Designing a nanobody against a Maribacter STAS/SEC14 domain protein

A protein surface that mixes greasy and polar side chains sets a binder two tasks: to cover the hydrocarbon closely, and to find partners for the polar groups it takes away from water. The site considered here, on a STAS/SEC14 domain-containing protein from Maribacter sp., is such a surface, built from helices and their adjoining loops. The binder is a nanobody (VHH).

Target sequence: MSIAIKHKVFKDFLRVEFKGKRTPGEELEEGIAAWKQVADMARNTNLNRIMVVSRVKGRLPAESAFNITQSLDIIGWQVDFIIAGVVPDKIAFTNLSIFETIMQNLGYEGKIFEQEGDAKKWLLSI

Starting nanobody: QVQLQESGGGLVQAGGSLRLSCAASGSTEDLVVAGWYRQAPGKQREFVAISFGDNTHSAGSVKGRFTISRDNAKNTVYLQMNSLEPEDTAVYYCNVPAGKRFYWGQGTQVTVSA

Backbone model:
Amino acid sequence: MSIAIKHKVFKDFLRVEFKGKRTPGEELEEGIAAWKQVADMARNTNLNRIMVVSRVKGRLPAESAFNITQSLDIIGWQVDFIIAGVVPDKIAFTNLSIFETIMQNLGYEGKIFEQEGDAKKWLLSI
Amino acid sequence: QVQLQESGGGLVQAGGSLRLSCAASGSTEDLVVAGWYRQAPGKQREFVAISFGDNTHSAGSVKGRFTISRDNAKNTVYLQMNSLEPEDTAVYYCNVPAGKRFYWGQGTQVTVSA
């Protein structure tokens, strides 16, 4: 897997960090696999507040992002999950904002941020 | 609670054009995200195009030939299909996200003859 995942369990939220580089042509499959691991971790720890820090290099095609959100049932994304995405790189932030738009239109609580401090404050205030 | 109705499909010769429409009803909110997929006989459903906010994206196989657009006053999403090729023959479906799910239309058949 070209995307490495590490996590830390806090009392009130799960922190997950993605690192590595997307494989061109495999962005959909890699994305589904990565988000399935996040959903599994959240479920196994009984935490529904999730922070995901993304340091992944390489552009996510809009097609792949849309198809990933079509796969939330396979991913195991729970209806009560609240997600704060942290994307420090400004170009990547713009690229990944499609996820925020789609997830909010689906009715999930989710938002992306450039700074981890802002994300944590939002995630714990909800 | 969202219903989607596709129209505009039909038979067209290669090189021709069609405009598909997808009318949304049962929602009081503007369409912000909408997409088109297609399924040819014996193949899996595949992505064609998405509109999200002020942005659009089309699959590589239709890039430059197909354009997605929205008219929120009519709660309608369009797919303008130009320079049609026989391999574009498929049932075309629109979908939108709402209420923790994606809603799909019934599909409209597009048939491109050589």
């Amino acid at each position: 897997m070209s995307i490495a995942i590490k996590h830390k369990v806090f009392k009130d939220f799960l922190r997950v960090e993605f690192k590595g580089k997307r494989t061109p042509g495999e962005e959909l499959e890699e994305g589904i696999a990565a988000w399935k691991q996040v959903a599994d971790m959240a479920r196994n720890t009984n935490l529904n507040r999730i922070m995901v820090v993304s340091r992944v290099k390489g552009r996510l095609p809009a097609e792949s992002a849309f198809n990933i959100t079509q796969s939330l049932d396979i991913i195991g994304w729970q209806v009560d999950f609240i997600i704060a995405g942290v994307v420090p790189d400004k170009i990547a932030f713009t690229n990944l904002s499609i996820f925020e738009t789609i997830m909010q239109n689906l009715g999930y609580e989710g938002k992306i941020f450039e700074q981890e401090g802002d994300a944590k404050k939002w995630l714990l205030s909800i | 609670q969202v219903q989607l109705q596709e129209s505009g499909g039909g038979l067209v010769q290669a090189g021709g054009s069609l405009r598909l429409s997808c009318a949304a009803s049962g929602s009081t909110e503007d369409l912000v995200v909408a997409g088109w997929y297609r399924q040819a006989p014996g193949k899996q459903r595949e992505f064609v195009a998405i509109s999200f906010g002020d942005n659009t994206h089309s699959a590589g196989s239709v890039k430059g030939r197909f354009t997605i657009s929205r008219d929120n006053a009519k709660n309608t999403v369009y797919l303008q299909m130009n320079s049609l090729e026989p391999e574009d023959t498929a049932v075309y479906y629109c979908n939108v996200p709402a209420g923790k799910r994606f809603y799909w239309g019934q599909g409209t058949q597009v048939t491109v003859s050589a």

Residues are numbered sequentially along each chain, not by an antibody convention. All structures and binding effects here are computed rather than measured, and they may be mistaken.

The target offers nonpolar Phe66, Ile98, Ile102 and Leu106 among polar Asn67, Thr69, Gln70, Thr101 and Asn105. The starting nanobody meets this surface with its three CDR loops and with framework residues Tyr37 and Phe47. Every swap below is in the nanobody. Each variant is made from the running best and replaces it only if predicted to be better.

Variant 1. The swaps p.Asn95Leu/p.Arg101Lys both fall in CDR3, where Asn95 hydrogen-bonds to target Gln70 and Arg101 only grazes target Leu106. We'd expect this variant's binding to be stronger than the starting design's, and it becomes the running best. Leu95 gives up the hydrogen bond but rests against target Phe66 and Gln70, while Lys101 stays peripheral. Covering the aromatic ring is a plausible source of the gain, although neither swap is tested alone.

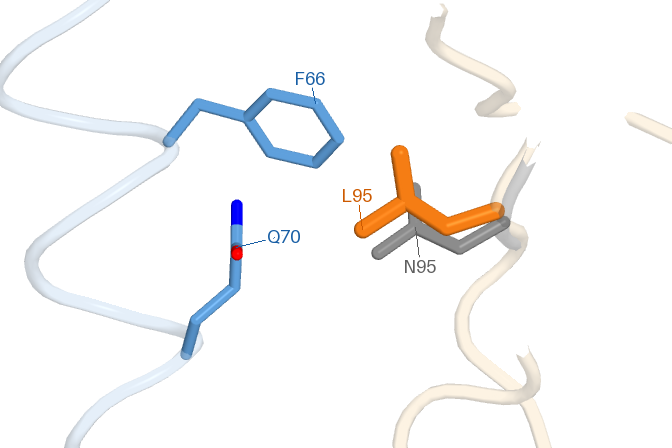
The p.Asn95Leu swap beside target Phe66 and Gln70, with the old side chain gray, the new one orange and target residues blue. In every panel, a dashed line is a polar contact in that particular model; a bond that most other predictions lack is treated as absent in the text.

Variant 2. In p.Ile50Pro/p.Lys100Met, CDR2 changes at Ile50, which lies against target Phe66. CDR3 changes at Lys100, which touches target Val79, Gly107 and Tyr108 and hydrogen-bonds to the backbone of target Leu106 and Gly107. The variant is predicted to bind far less avidly than the running best. No reliable pose emerges, so there are no new contacts to interpret, and neither swap can be singled out.

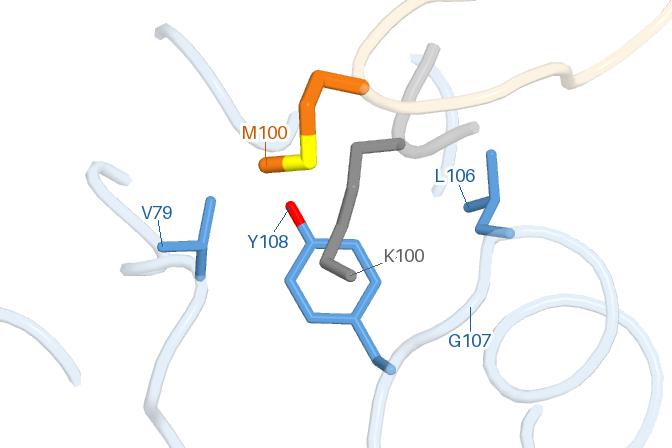
The p.Lys100Met swap, overlaid on the earlier pose, near target Val79, Leu106, Gly107 and Tyr108.

Variant 3. The swap p.Phe52Arg replaces a CDR2 ring that leans on target Ile98. The predicted interaction loses much of its strength against the running best, and the model cannot place the nanobody with confidence. A charged guanidinium group is costly to remove from water, which may make it a poor neighbor for isoleucine.

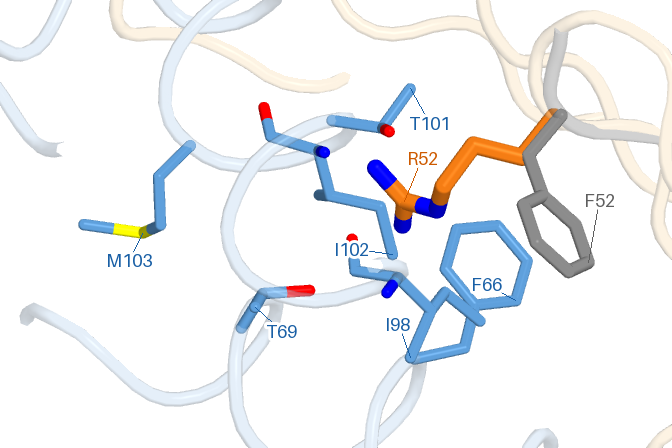
The p.Phe52Arg swap, overlaid on the earlier pose, with target residues including Ile98, Thr101 and Ile102.

Variant 4. With p.Phe102Tyr, a hydroxyl is added to the CDR3 ring that sits among target Phe66, Thr69, Gln70 and Leu106. The variant's computed affinity decreases. Tyr102 keeps all these neighbors and adds a hydrogen bond to target Thr69, so the contacts alone do not explain the loss. The new bond may fail to repay the cost of stripping water from the hydroxyl.

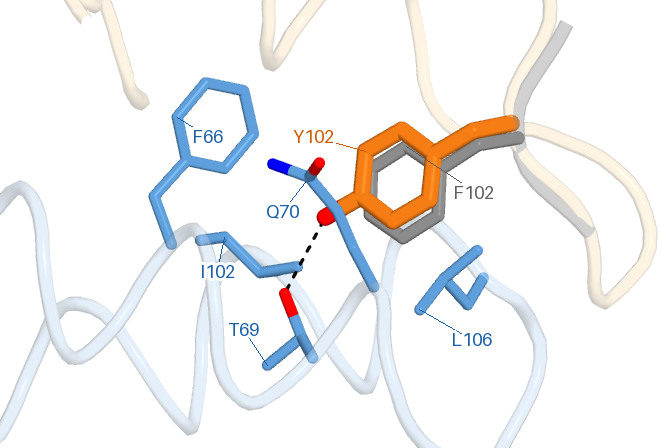
The p.Phe102Tyr swap among target Phe66, Thr69, Gln70, Ile102 and Leu106.

Variant 5. The pair p.Gly53His/p.Lys100Asn alters CDR2 Gly53, which scarcely reaches target Thr101, and Lys100, which lies along target Val79, Gly107 and Tyr108. We'd expect binding to be far weaker than the running best's. His53 contacts and hydrogen-bonds to target Thr101, while Asn100 retains only the backbone bond to target Leu106. Nearby, the nanobody's Val33 trades target Asn105 for Phe66, and its Pro97 reaches target Ile102. Either the added bulk at 53 or the shorter reach at 100 could be responsible.

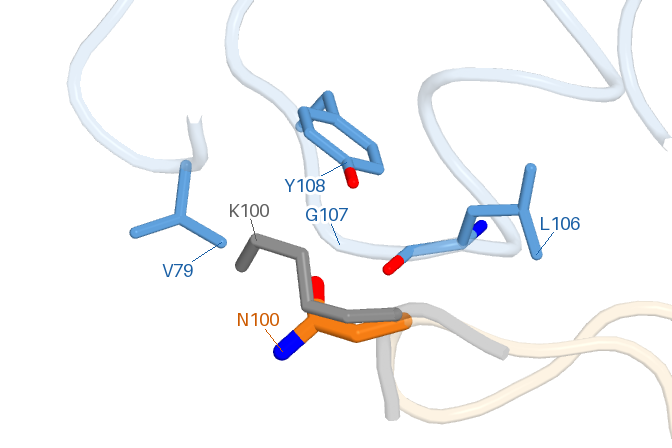
The p.Lys100Asn swap near target Val79, Leu106, Gly107 and Tyr108.

Variant 6. Both swaps in p.Gly99Asn/p.Phe102His lie in CDR3. Gly99 brushes target Leu106, and Phe102 touches target Phe66, Thr69, Gln70 and Leu106. The variant is expected to bind about as well as the running best, which stays in place. Asn99 forms a backbone-to-backbone hydrogen bond with target Leu106. His102 loses target Phe66 but keeps its other neighbors, and the nanobody's Pro97 loses target Asn105. Gains and losses may cancel, or each may be small.

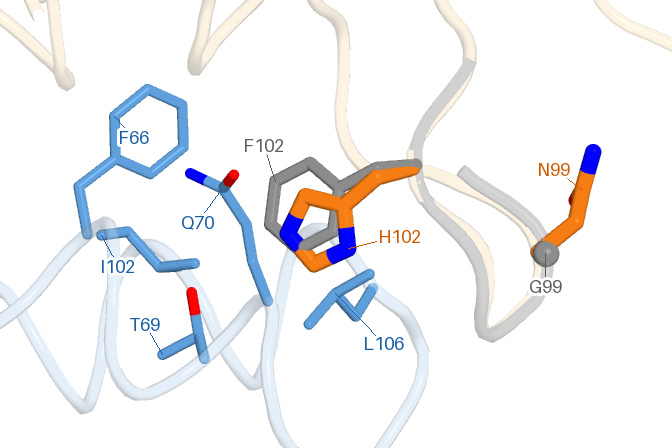
The p.Phe102His swap of the p.Gly99Asn/p.Phe102His variant, with target Phe66, Thr69, Gln70 and Leu106.

Variant 7. The swaps p.His57Tyr/p.Lys100Thr change CDR2 His57, next to target Ala62, and Lys100, next to target Val79, Gly107 and Tyr108. The modelled interaction loses a great deal of strength against the running best. Tyr57 still touches target Ala62. Thr100 keeps target Tyr108 and the backbone bond to Leu106, but no longer reaches Val79 or Gly107. A β-branched residue may suit this loop poorly, though the larger ring at 57 could equally be the cause.

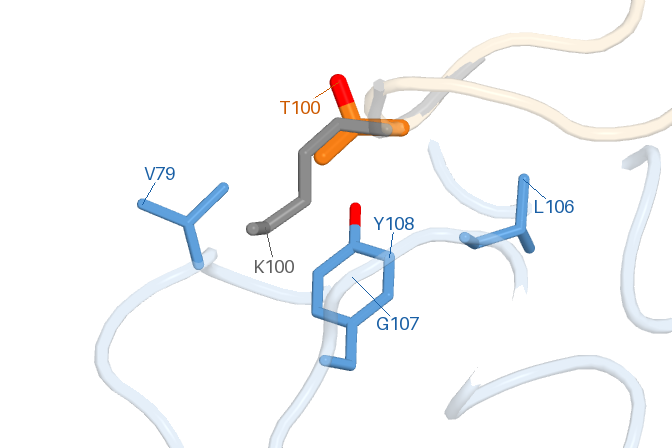
The p.Lys100Thr swap beside target Val79, Leu106, Gly107 and Tyr108.

Variant 8. In p.Pro97Ala, a methyl group replaces the CDR3 proline ring that rests on target Asn105 and Leu106. The predicted affinity decreases sharply, and no dependable pose is found. Proline both supplies a compact nonpolar surface and restricts the backbone, so alanine probably sacrifices contact and loop shape together.

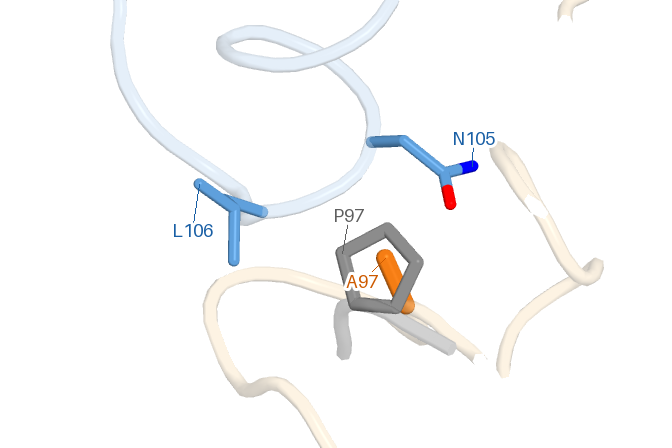
The p.Pro97Ala swap, overlaid on the earlier pose, beside target Asn105 and Leu106.

Variant 9. The swap p.Leu95Trp enlarges the CDR3 side chain that meets target Phe66 and Gln70. We'd expect binding to be much weaker than the running best's. The model settles on no convincing arrangement of the two proteins. The likeliest reading is that a rigid indole is too large for a space that accommodates leucine.

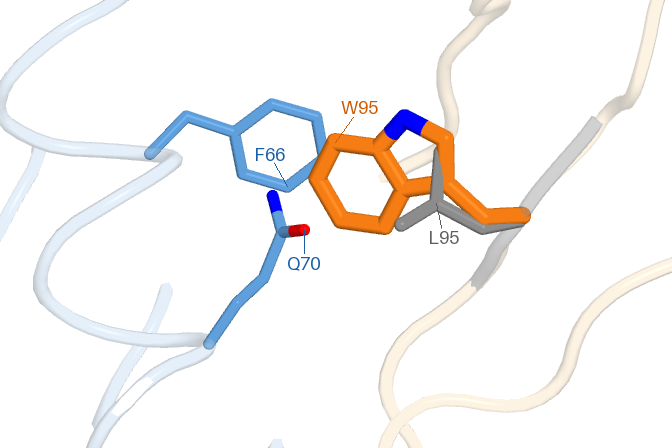
The p.Leu95Trp swap, overlaid on the earlier pose, beside target Phe66 and Gln70.

Variant 10. With p.Val32Leu, a CDR1 residue in glancing contact with target Thr101 and Asn105 grows by one carbon. The variant is predicted to bind less avidly than the running best. Leu32 is just as marginal to the interface, so the contacts offer no explanation. Valine may support the nanobody's own loop better.

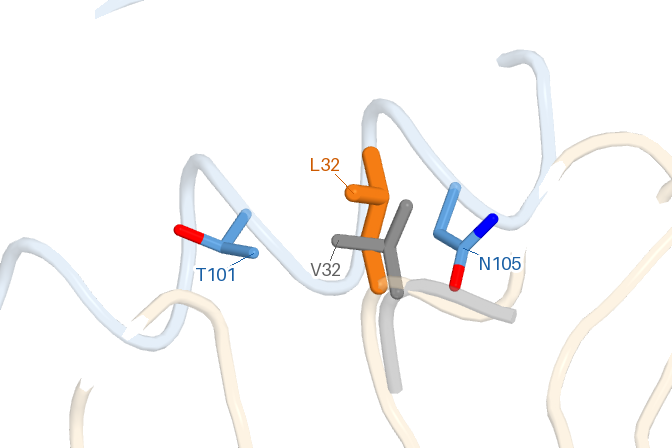
The p.Val32Leu swap near target Thr101 and Asn105.

Variant 11. The pair p.His57Asp/p.Leu95Val changes His57, which touches target Ala62, and Leu95, which touches target Phe66 and Gln70. The predicted interaction gains strength over the running best, and both swaps are carried forward. Asp57 stays against target Ala62. Val95 keeps target Phe66 but lets go of Gln70, and the nanobody's Val33 now reaches Phe66 too. Smaller side chains may let the surfaces fit more closely, and a carboxylate may suit the neighborhood of target Arg59, but the two effects cannot be separated.

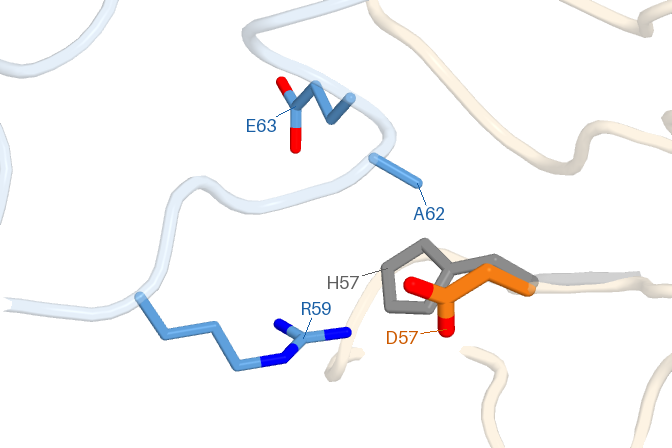
The p.His57Asp swap with target Arg59, Ala62 and Glu63.

Variant 12. The swap p.Pro97Leu puts a larger, flexible side chain where the CDR3 proline meets target Asn105 and Leu106. The computed affinity decreases steeply. Leu97 keeps both neighbors, but the nanobody's Val33 loses target Thr101 and Asn105, and its Tyr37 loses a hydrogen bond to target Gln70. New contacts, from Val32 to target Asn105 and from Asp57 to the backbone of target Ala62, apparently do not compensate. Since alanine also fares badly, proline's particular shape seems to matter more than nonpolar bulk.

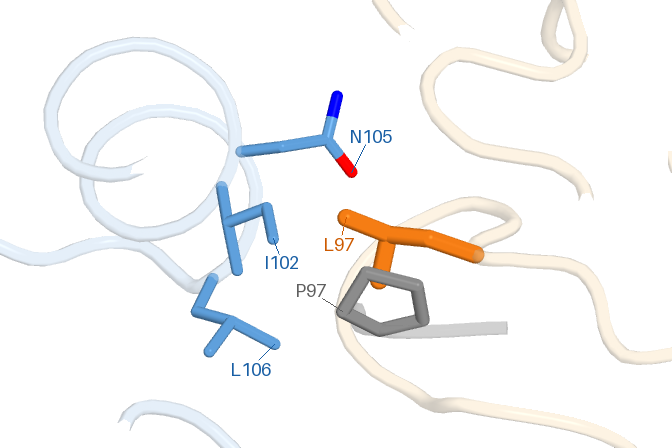
The p.Pro97Leu swap beside target Ile102, Asn105 and Leu106.

Variant 13. Here p.Ile50Pro is made alone, replacing the CDR2 isoleucine that lies against target Phe66. We'd expect binding to be stronger than the running best's, and the swap is kept. Pro50 touches target Ala62 instead, as does the nanobody's Phe47. Its Val33 gains target Ile98 and its Phe52 gains target Ser97, while Val33 leaves target Asn105 and Tyr37 leaves target Phe66. The compact ring appears to let this face settle differently against the helices. Variant 2 contained the same swap with another partner and in another background, which shows how little a double swap says about either half.

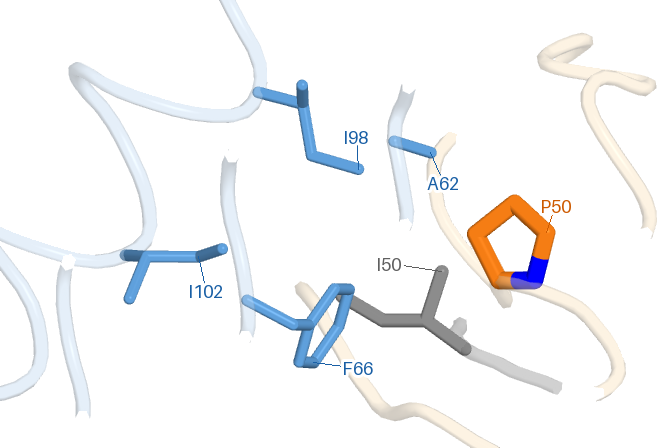
The p.Ile50Pro swap with target Ala62, Phe66, Ile98 and Ile102.

Variant 14. The next pair is p.Asp57Asn/p.Pro97Leu. In the running best, Asp57 forms a salt bridge with target Arg59, touches target Ala62 and hydrogen-bonds to its backbone, while Pro97 rests on target Ile102, Asn105 and Leu106. The variant is expected to bind far less avidly than the running best. The nanobody shifts, leaving Asn57 without a stable partner and Leu97 with only target Ile102. Its Val32 gains target Asn105, but Phe47, Gly99 and Lys100 all lose contacts. Removing the charge may contribute, although leucine at 97 is already costly alone in variant 12.

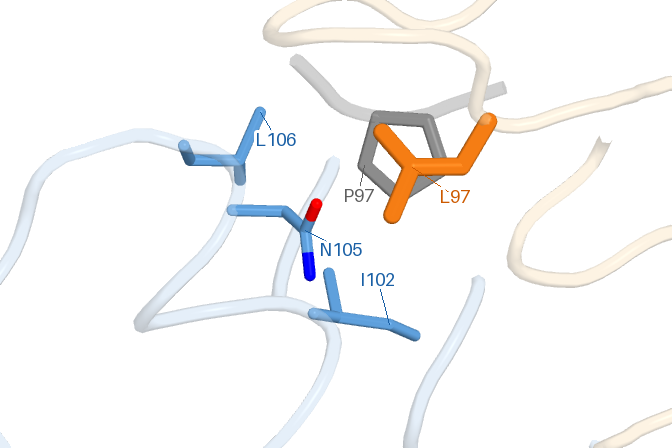
The p.Pro97Leu swap with target Ile102, Asn105 and Leu106.

Variant 15. The swap p.Ala98Ser adds a hydroxyl to a CDR3 residue that only skims target Asn105 and Leu106. The modelled interaction keeps the strength of the running best, so the alanine stays. Ser98 is equally peripheral, and its hydroxyl probably remains in water, where it neither costs nor earns much.

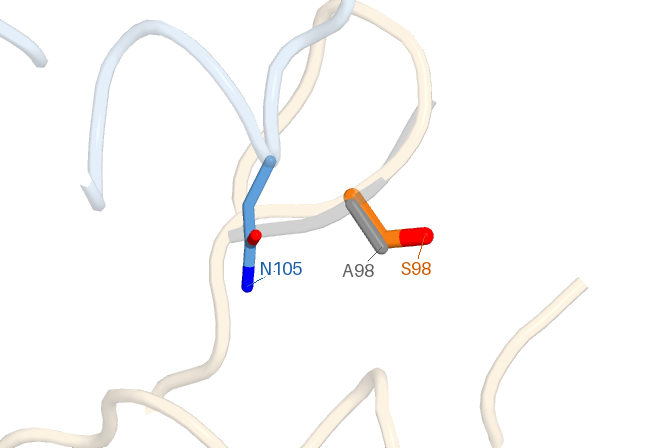
The p.Ala98Ser swap near target Asn105.

Variant 16. With p.Phe52Trp, the CDR2 ring covering target Ser97, Ile98 and Thr101 becomes an indole. The predicted affinity decreases. Trp52 touches the same residues, so no lost contact accounts for the result. The extra bulk finds no new partner and may fit the helix less comfortably.

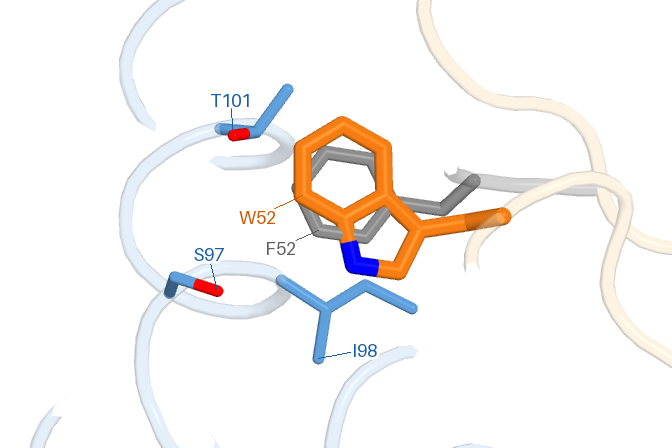
The p.Phe52Trp swap against target Ser97, Ile98 and Thr101.

Variant 17. The swaps p.Phe52Asp/p.Lys100Ile replace the ring over target Ser97, Ile98 and Thr101, and the lysine that touches target Val79 and Tyr108 and bonds to the backbone of Leu106 and Gly107. We'd expect binding to be far weaker than the running best's. Asp52 retains only target Ile98, Ile100 retains only the backbone bond to target Leu106, and the nanobody's Val95 loses target Phe66. A charge beside target Ile98 is a reasonable suspect, given variant 3, but the isoleucine swap may share the blame.

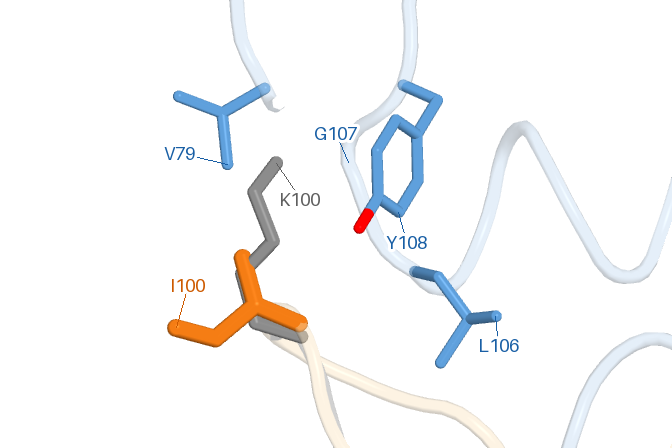
The p.Lys100Ile swap near target Val79, Leu106, Gly107 and Tyr108.

Variant 18. The single swap p.Lys100Glu reverses the charge of the CDR3 residue that reaches target Val79, Leu106, Gly107 and Tyr108. The variant is predicted to bind about as well as the running best, and the lysine is retained. Glu100 keeps only the backbone bond to target Leu106. Lysine's charge and side-chain contacts therefore seem dispensable, and their loss is unlikely by itself to explain variants 2, 5, 7 and 17, each of which carries a second swap.

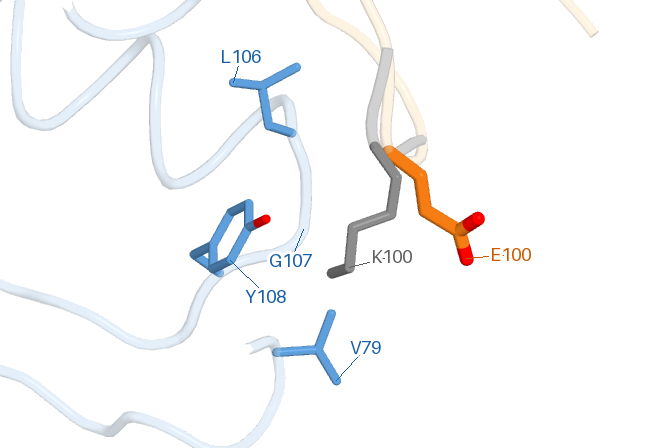
The p.Lys100Glu swap with target Val79, Leu106, Gly107 and Tyr108.

Variant 19. In p.Lys101Ser, a CDR3 side chain that just grazes target Leu106 is shortened and loses its charge. The predicted interaction keeps the strength of the running best, which is not replaced. Ser101 is no more involved than lysine. This tolerance suggests, without proving it, that the gain in variant 1 comes mainly from position 95.

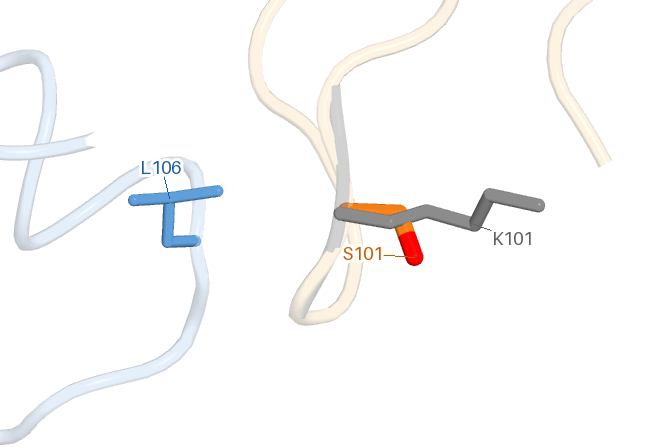
The p.Lys101Ser swap near target Leu106.

The best design overall is variant 13, which differs from the start by p.Ile50Pro/p.His57Asp/p.Asn95Val/p.Arg101Lys. Its interface is modelled with confidence, and it is predicted to bind far better than the starting nanobody.

Final nanobody: QVQLQESGGGLVQAGGSLRLSCAASGSTEDLVVAGWYRQAPGKQREFVAPSFGDNTDSAGSVKGRFTISRDNAKNTVYLQMNSLEPEDTAVYYCVVPAGKKFYWGQGTQVTVSA

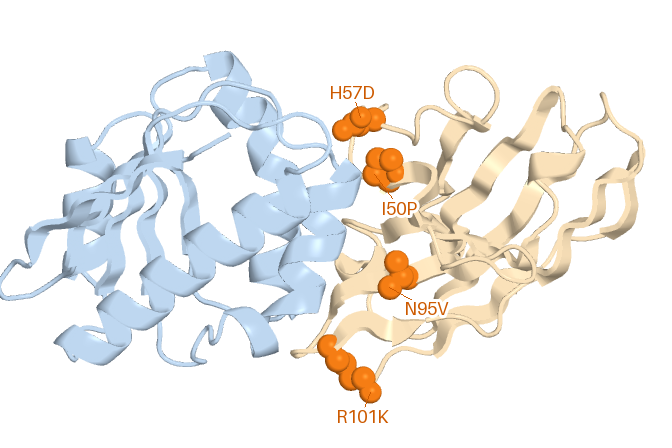
The final complex, with the target pale blue, the nanobody pale orange and the side chains that differ from the start as orange spheres.

For this target, the predictions favor closely fitted nonpolar side chains over the helices, supported by polar contacts. The nanobody's Val33, Phe47 and Val95 surround target Phe66, and position 95 does well with a modest aliphatic residue. Pro50 suits the space beside target Ala62, at least alongside Asp57 and Val95. Phe52 covers target Ser97, Ile98 and Thr101, while Pro97 and Phe102 cover target Ile102 and Leu106. Among the polar contacts, Asp57 pairs with target Arg59, Tyr37 hydrogen-bonds to target Asn67 and Gln70, and the backbone at 99 and 100 bonds to that of target Asn105 and Leu106. Nanobody positions 98 and 101 accept serine, and 100 accepts glutamate, although the other replacements at 100 appear only in poorly faring pairs.

The predictions disfavor replacing the nanobody's Pro97, placing a charge at 52, and adding bulk in the form of Trp52, Trp95, Leu32 or Tyr102. At this site they reward a good fit more consistently than a larger side chain or an extra hydrogen bond.